# Designing a minibinder for a transposase zinc-ribbon protein

How do you cover a patch of aromatic side chains while also satisfying the charged and polar groups around it? That was the problem posed by a largely helical site on our target, a transposase zinc-ribbon domain-containing protein from the Bacteroidota/Chlorobiota group.

The target sequence: MIFNKEITDTKLNELFTNKEKCLEFLAELKWTEGFVCKKCGSNNYCSGKTPFSRRCTKCKTEESATSGTIFHHCKFDISKAFYIAYNVCKAKQDLSTYEYARRLSLRQMTCWQFKEKIKKAIEASGEIPENWIEILK

The starting 88-residue minibinder: GIKSIEFERYDGNLMAFVEFEDKDGENDTLIIHLSSLSEELRGKSEEESLEIIAEVVKKVIEWHDSKPDFSESEVREIIEKIYEALQQ

Predicted structure:
């Protein structure tokens, strides 16, 4: 799996349309460098209770694919959230939240709330990184 | 059924948005990223181009969580509109 430059159109199409594949991708991205338990530092893990989550086998702390990222507690279709993040970070499009709502068949407030999470992540980095995908981690 | 087919062009990117009503009566959207197709289709016949587009469209439909049940004529409409958009 290559995360360092361009995600292919085929992969983007998969990620924009399928929640499970999108969540799988986000897990692969989060743990590209390998698993390190955020509580105890152990590298040993097993599958957690939720899809693509990991549980540290030393301290039993469970970490979801989305925890600590802009996708944490996302209450709507994560593939649509990924589309918004892609647009803002990679395409650098300044679309209104009403336009996102129309394109994705979502409520405007939903799009607005998620866009605010993206803005916060960008501010924490200082600017969108050259490898934009780092915003998603 | 299909409610609209729209396209976005930005800085060499092309995307299609197919708004449709699912089996539960809820609106949803099929999003197709098309940016690499213009280069892939360069020099190909119309027939070859439509077959390549058809494969992309059918895969995206298959991947979609709602499993939209588009008719053959609806799928053809999507394919043909994408081909037209790529000719521009």
């Amino acid at each position: 799996m290559i995360f360092n430059k361009e995600i292919t159109d085929t992969k983007l199409n998969e990620l924009f349309t399928n929640k499970e594949k999108c969540l799988e991708f986000l897990a692969e991205l989060k743990w590209t460098e390998g698993f390190v338990c955020k509580k105890c530092g152990s590298n040993n893990y097993c599958s957690g209770k939720t899809p693509f989550s990991r549980r540290c086998t030393k301290c039993k702390t469970e970490e979801s694919a989305t925890s600590g990222t802009i996708f944490h507690h996302c209450k709507f279709d994560i593939s649509k959230a990924f589309y918004i993040a892609y647009n803002v970070c990679k395409a650098k499009q300044d679309l209104s939240t009403y336009e996102y709502a129309r394109r994705l068949s979502l409520r405007q407030m939903t799009c607005w709330q998620f866009k605010e999470k993206i803005k916060k992540a960008i501010e924490a980095s200082g600017e969108i990184p050259e490898n934009w995908i780092e915003i998603l981690k | 059924g299909i409610k609209s087919i729209e396209f976005e062009r930005y800085d060499g990117n092309l995307m299609a948005f197919v708004e449709f009503e699912d089996k539960d009566g809820e609106n949803d959207t099929l999003i197709i990223h098309l940016s690499s197709l213009s280069e892939e289709l360069r020099g190909k016949s119309e027939e070859e181009s439509l077959e390549i587009i058809a494969e992309v469209v059918k895969k995206v439909i298959e991947w979609h969580d709602s499993k939209p049940d588009f008719s053959e004529s609806e799928v053809r409409e999507i394919i043909e509109k994408i081909y037209e958009a790529l000719q521009q």

All structures and binding effects were predicted by computer, not measured. Each step was made on, and compared with, the best design so far, which I'll call the reference.

## Step 1: D28N and V60T

The binder's Asp28 formed a salt bridge with target Lys80, and its helical Val60 rested against target Asn13 and Thr17. With D28N and V60T, predicted affinity fell. No reliable pose emerged, and either the lost charge or the added polarity could have been responsible.

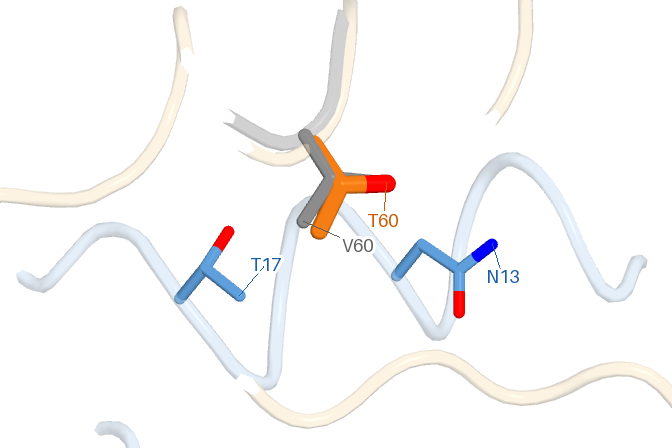
V60T beside target Asn13 and Thr17, with the old side chain gray, the new one orange and target residues blue. The close-ups each come from a single predicted structure, whose polar contacts are dashed; some don't hold up in repeat predictions, and the text doesn't count them.

## Step 2: E8W and I31A

E8W replaced a glutamate paired with target Arg103, while I31A shortened a side chain lying against target Phe16 and Tyr83. Predicted binding was reduced. The complex was uncertain, but losing either the salt bridge or the nonpolar packing offered a plausible cause.

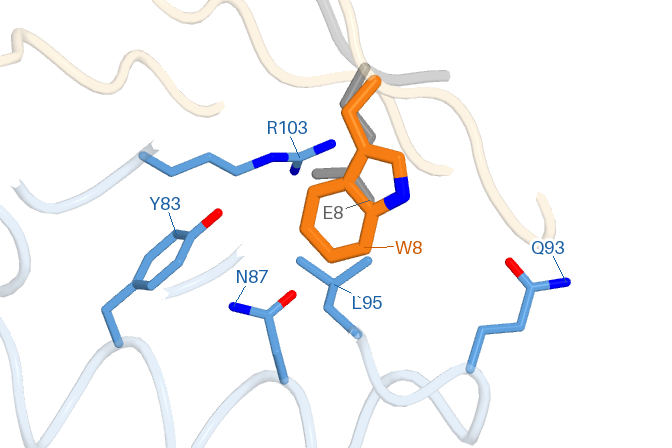
E8W among target Tyr83, Gln93 and Arg103.

## Step 3: D28Q

D28Q alone put a neutral amide in place of the acid facing target Lys80. This was predicted to weaken binding. Although the binder could not be placed confidently, the result suggested that the charge mattered.

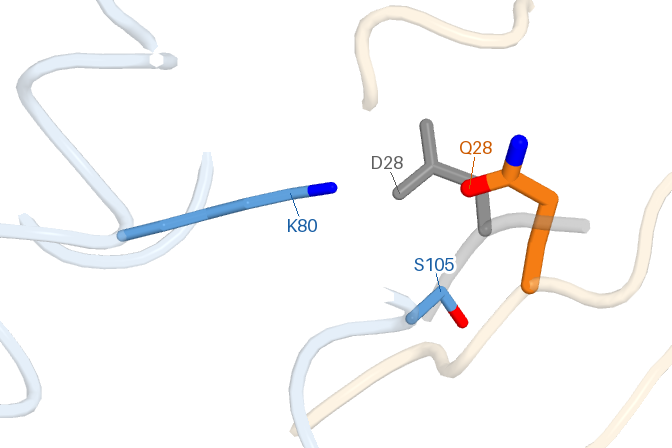
D28Q near target Lys80 and Ser105.

## Step 4: E8P

In the binder's first strand, E8P exchanged a partner of target Arg103 for proline. Predicted affinity decreased, leaving no dependable pose. Proline lacks both a charge and a backbone NH, so it may have disturbed the strand as well as the ion pair.

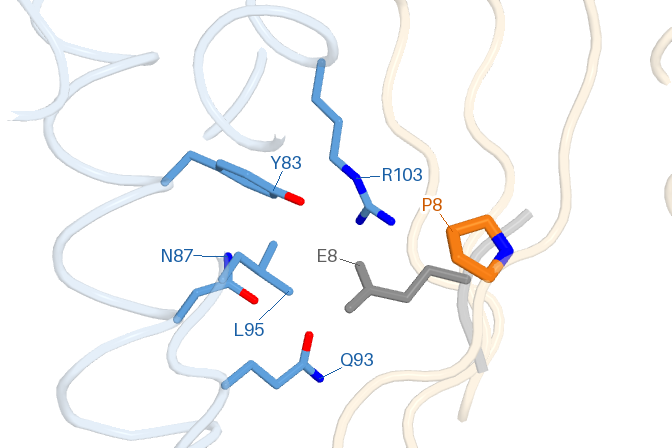
E8P with target Tyr83, Gln93 and Arg103.

## Step 5: I31V and I32K

I31V trimmed the residue touching target Phe16 and Tyr83, and I32K charged a neighbor that only grazed target Asn13. The variant was expected to be a weaker binder. Without a trustworthy structure, poorer packing could not be distinguished from an unwelcome charge.

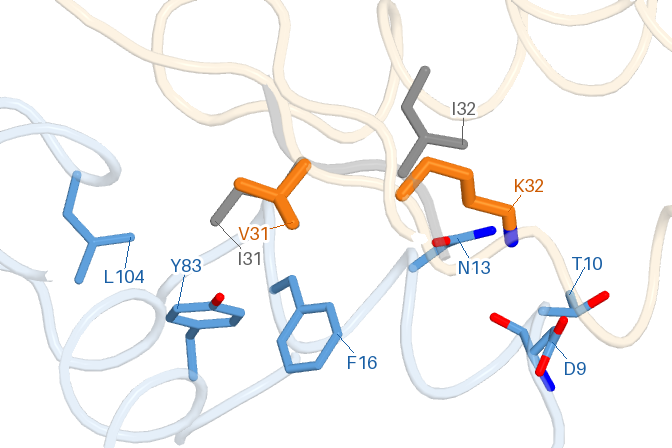
I31V and I32K laid onto the earlier pose, near target Asn13, Phe16 and Tyr83.

## Step 6: E8K

E8K reversed the charge of a side chain bridging to target Arg103. Predicted affinity fell, and the geometry was unresolved. Repulsion was possible, but the missing carboxylate was what the tryptophan, proline and lysine variants had in common.

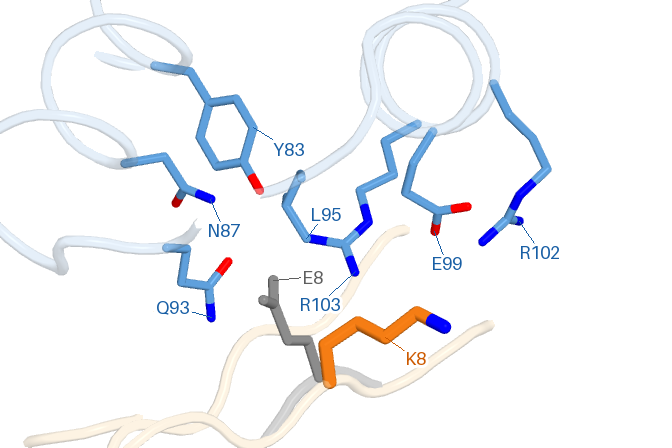
E8K laid onto the earlier pose, near target Glu99, Arg102 and Arg103.

## Step 7: E8K and H33M

Here E8K, facing target Arg103, came with H33M. The binder's His33 had hydrogen-bonded to target Asp9 and Tyr86 and also touched Leu12 and Phe16. Together, the substitutions were predicted to weaken binding. No clear pose resulted, and since E8K alone had also lowered predicted affinity, this said little about methionine.

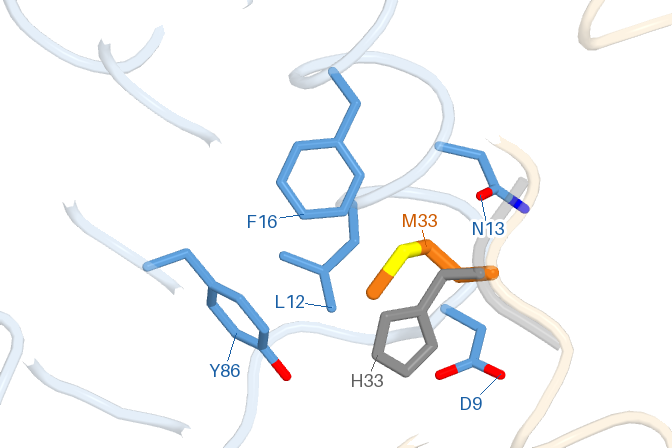
H33M laid onto the earlier pose, among target Asp9, Leu12, Phe16 and Tyr86.

## Step 8: Y10F

Y10F removed just the hydroxyl from a binder ring resting on target Ala91 and Gln93. Predicted binding was reduced, with no reliable placement. That implied a role for the hydroxyl, though the starting contacts did not explain it.

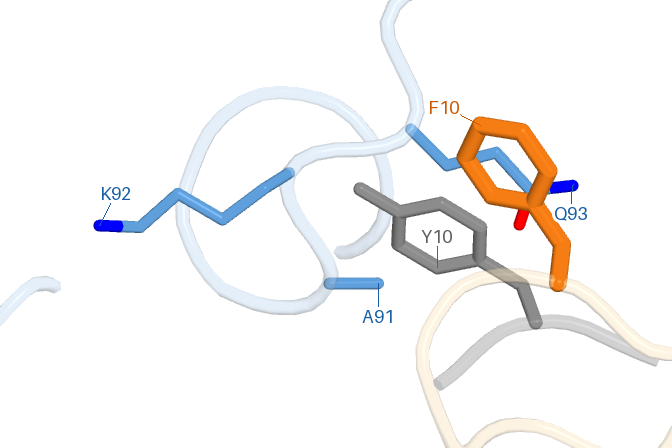
Y10F beside target Ala91, Lys92 and Gln93.

## Step 9: H33M

Now H33M came alone, removing the histidine that hydrogen-bonded to target Asp9 and Tyr86. Predicted affinity rose sharply, and this variant replaced the starting design as the reference.

The binder's Met33 lay against target Asp9 and Leu12 and kept its backbone hydrogen bond to Asn13. Elsewhere, binder Asp65 gained a hydrogen bond to target Asn18. A flexible, nonpolar side chain may have suited this partly hydrophobic spot better than histidine, which is costly to strip of water.

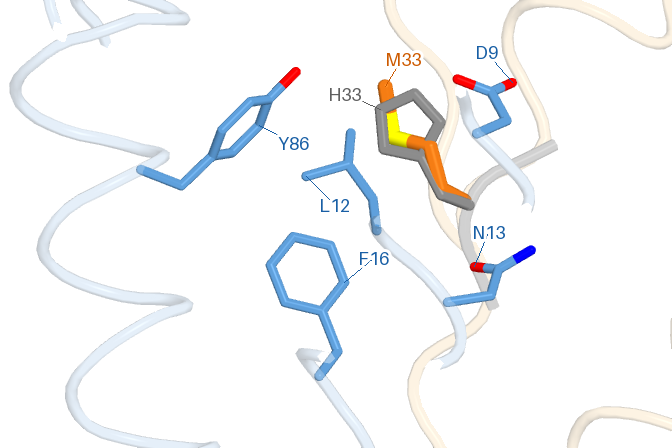
H33M among target Asp9, Leu12, Asn13, Phe16 and Tyr86.

## Step 10: Y10E

Y10E replaced a tyrosine that touched target Ala91 and Gln93 and, in the new reference, hydrogen-bonded to the Lys92 backbone. Predicted affinity decreased.

The glutamate merely brushed target Gln93 and Arg103. Binder Met33 reached target Phe16, but binder Glu8 sat near the like-charged target Glu99, and binder Asp65 lost its bond to target Asn18. Giving up the tyrosine's hold on the target loop was probably the main cost.

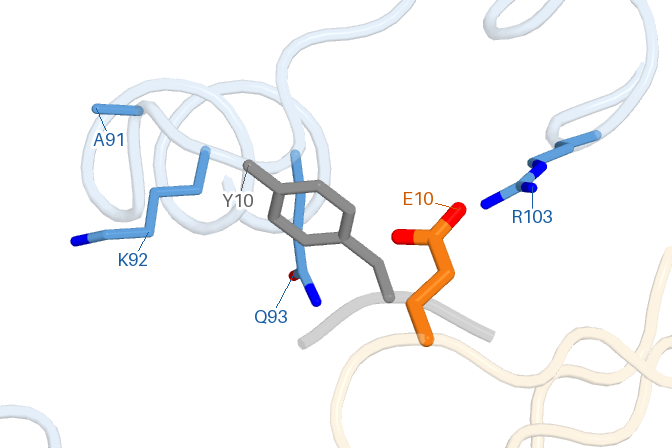
Y10E with target Ala91, Lys92, Gln93 and Arg103.

## Step 11: Y10E and S36E

Y10E again removed that loop-contacting tyrosine, while S36E replaced a serine hydrogen-bonded to target Asp9. This design was expected to be a weaker binder.

Binder Glu10 formed a salt bridge with target Arg103, and binder Glu36 touched target Thr8 and Asp9, bringing two acids together. Binder Met33 gained target Phe16, but binder Ile31 lost it, and binder Met15 lost target Tyr83. The new bridge apparently could not offset the repulsion and lost packing.

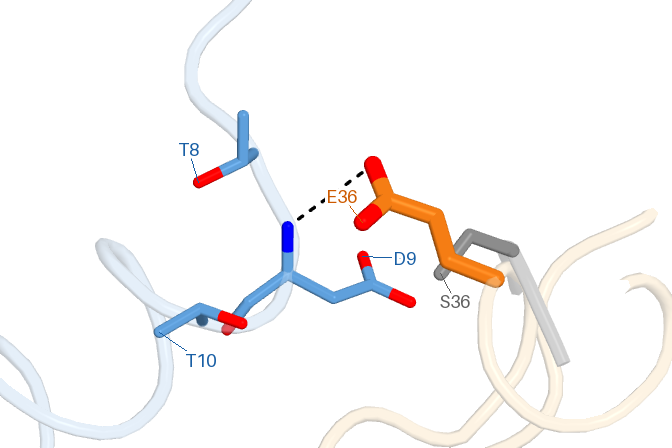
S36E beside target Thr8, Asp9 and Thr10.

## Step 12: D28Y and V60L

D28Y removed the partner of target Lys80, and V60L enlarged the side chain against target Asn13 and Thr17. Predicted affinity fell steeply. There was no credible pose to inspect; lost charge, crowding or both may have contributed.

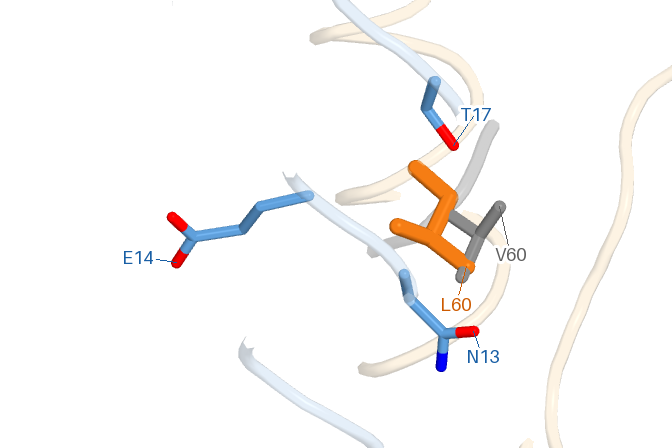
V60L near target Asn13, Glu14 and Thr17.

## Step 13: E6Q and I32K

E6Q neutralized the acid paired with target Arg102, and I32K changed the isoleucine skimming target Asn13. Predicted binding was greatly reduced, and the arrangement was uncertain. Both substitutions made the binder's sheet more positive, perhaps a poor match for the target's arginines, but neither was tested alone.

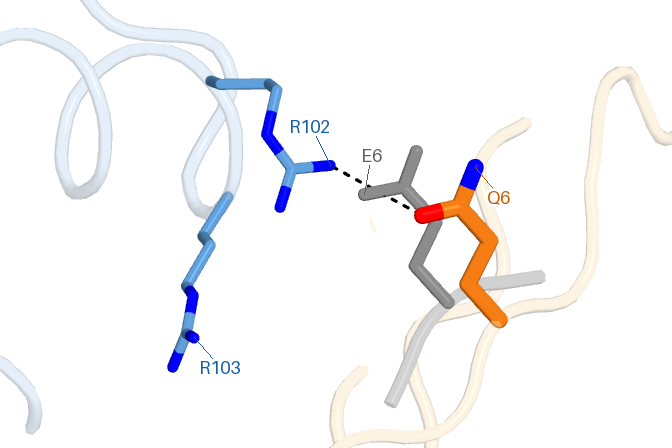
E6Q beside target Arg102 and Arg103.

## Step 14: S36E

S36E, now by itself, replaced the serine that held target Asp9 through both side chain and backbone. It was predicted to weaken binding severely. No convincing pose emerged, though repulsion from that aspartate seemed likely. The contacts did not establish why the loss was milder alongside Y10E.

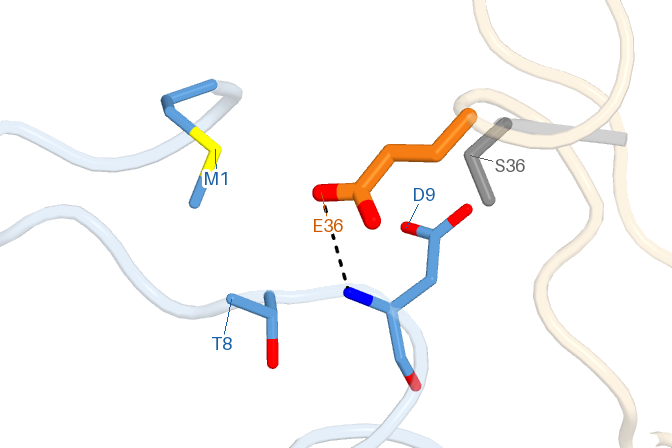
S36E with target Met1, Thr8 and Asp9.

## Step 15: T29V and H64S

T29V replaced a threonine hydrogen-bonded to target Ser105 and the Arg103 backbone, while H64S shrank a loop residue leaning on target Thr17. Predicted affinity increased greatly, and both substitutions joined H33M in the reference.

Binder Val29 settled against target Leu104, binder Ser64 hardly reached target Thr17, and binder Tyr10 gained a hydrogen bond to target Tyr86. Nonpolar packing or a less crowded loop could have helped, but the credit could not be divided.

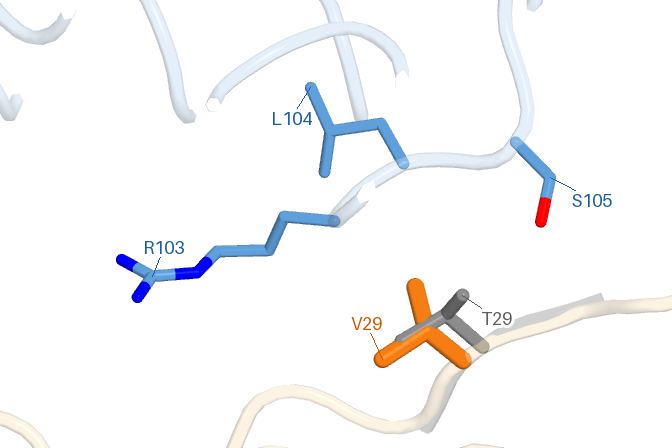
T29V near target Arg103, Leu104 and Ser105.

## Step 16: E19F and D65S

E19F changed a strand residue with no steady target contact. D65S changed a loop residue that touched target Asn18 and Lys19 and bonded to the backbones of Thr17 and Lys19. Predicted binding was improved, and both substitutions were kept.

Binder Phe19 lay against target Arg103, possibly a cation–π interaction, while binder Ser65 preserved both bonds to the target backbone. Binder Tyr10 traded target Tyr86 for the Lys92 backbone, and binder Val29 lost target Leu104. Either substitution could have supplied the gain.

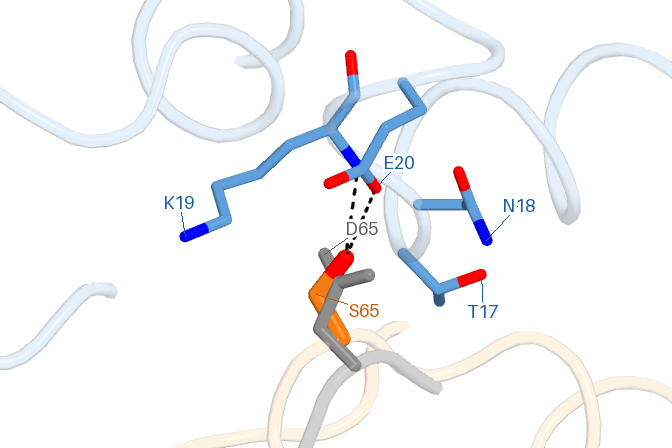
D65S beside target Thr17, Asn18, Lys19 and Glu20.

## E19F, T29V, H33M, H64S and D65S together

The best design overall: GIKSIEFERYDGNLMAFVFFEDKDGENDVLIIMLSSLSEELRGKSEEESLEIIAEVVKKVIEWSSSKPDFSESEVREIIEKIYEALQQ

It was expected to be a far stronger binder than the start, and its interface was modelled with confidence.

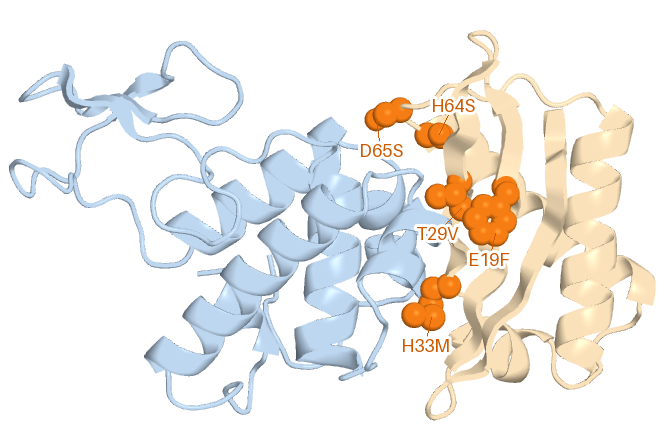
The final complex, with the target pale blue, the binder pale orange and side chains that differ from the start as orange spheres.

So what did this target want? The predictions favored acids at binder positions 6, 8 and 28, facing target Arg102, Arg103 and Lys80. They favored a nonpolar center, with binder Met15, Ile31 and Met33 covering target Leu12, Phe16, Tyr83 and Tyr86; methionine at 33 was the only gain isolated to one substitution. Binder Phe17 and Phe19 lay against target Arg103, and binder Tyr10 offered both ring and hydroxyl around target Lys92.

At the edge, they favored the binder's small, neutral Ser36 beside target Asp9, while binder Val60, Trp63 and Ser65 held the target's stretch from Asn13 to Lys19. The changes at binder positions 19, 29, 64 and 65 were supported only in pairs. The predictions argued against removing the salt-bridging acids, replacing binder Tyr10 or setting an acid beside target Asp9, and, less certainly, against shrinking binder Ile31, putting lysine at 32 or altering Val60.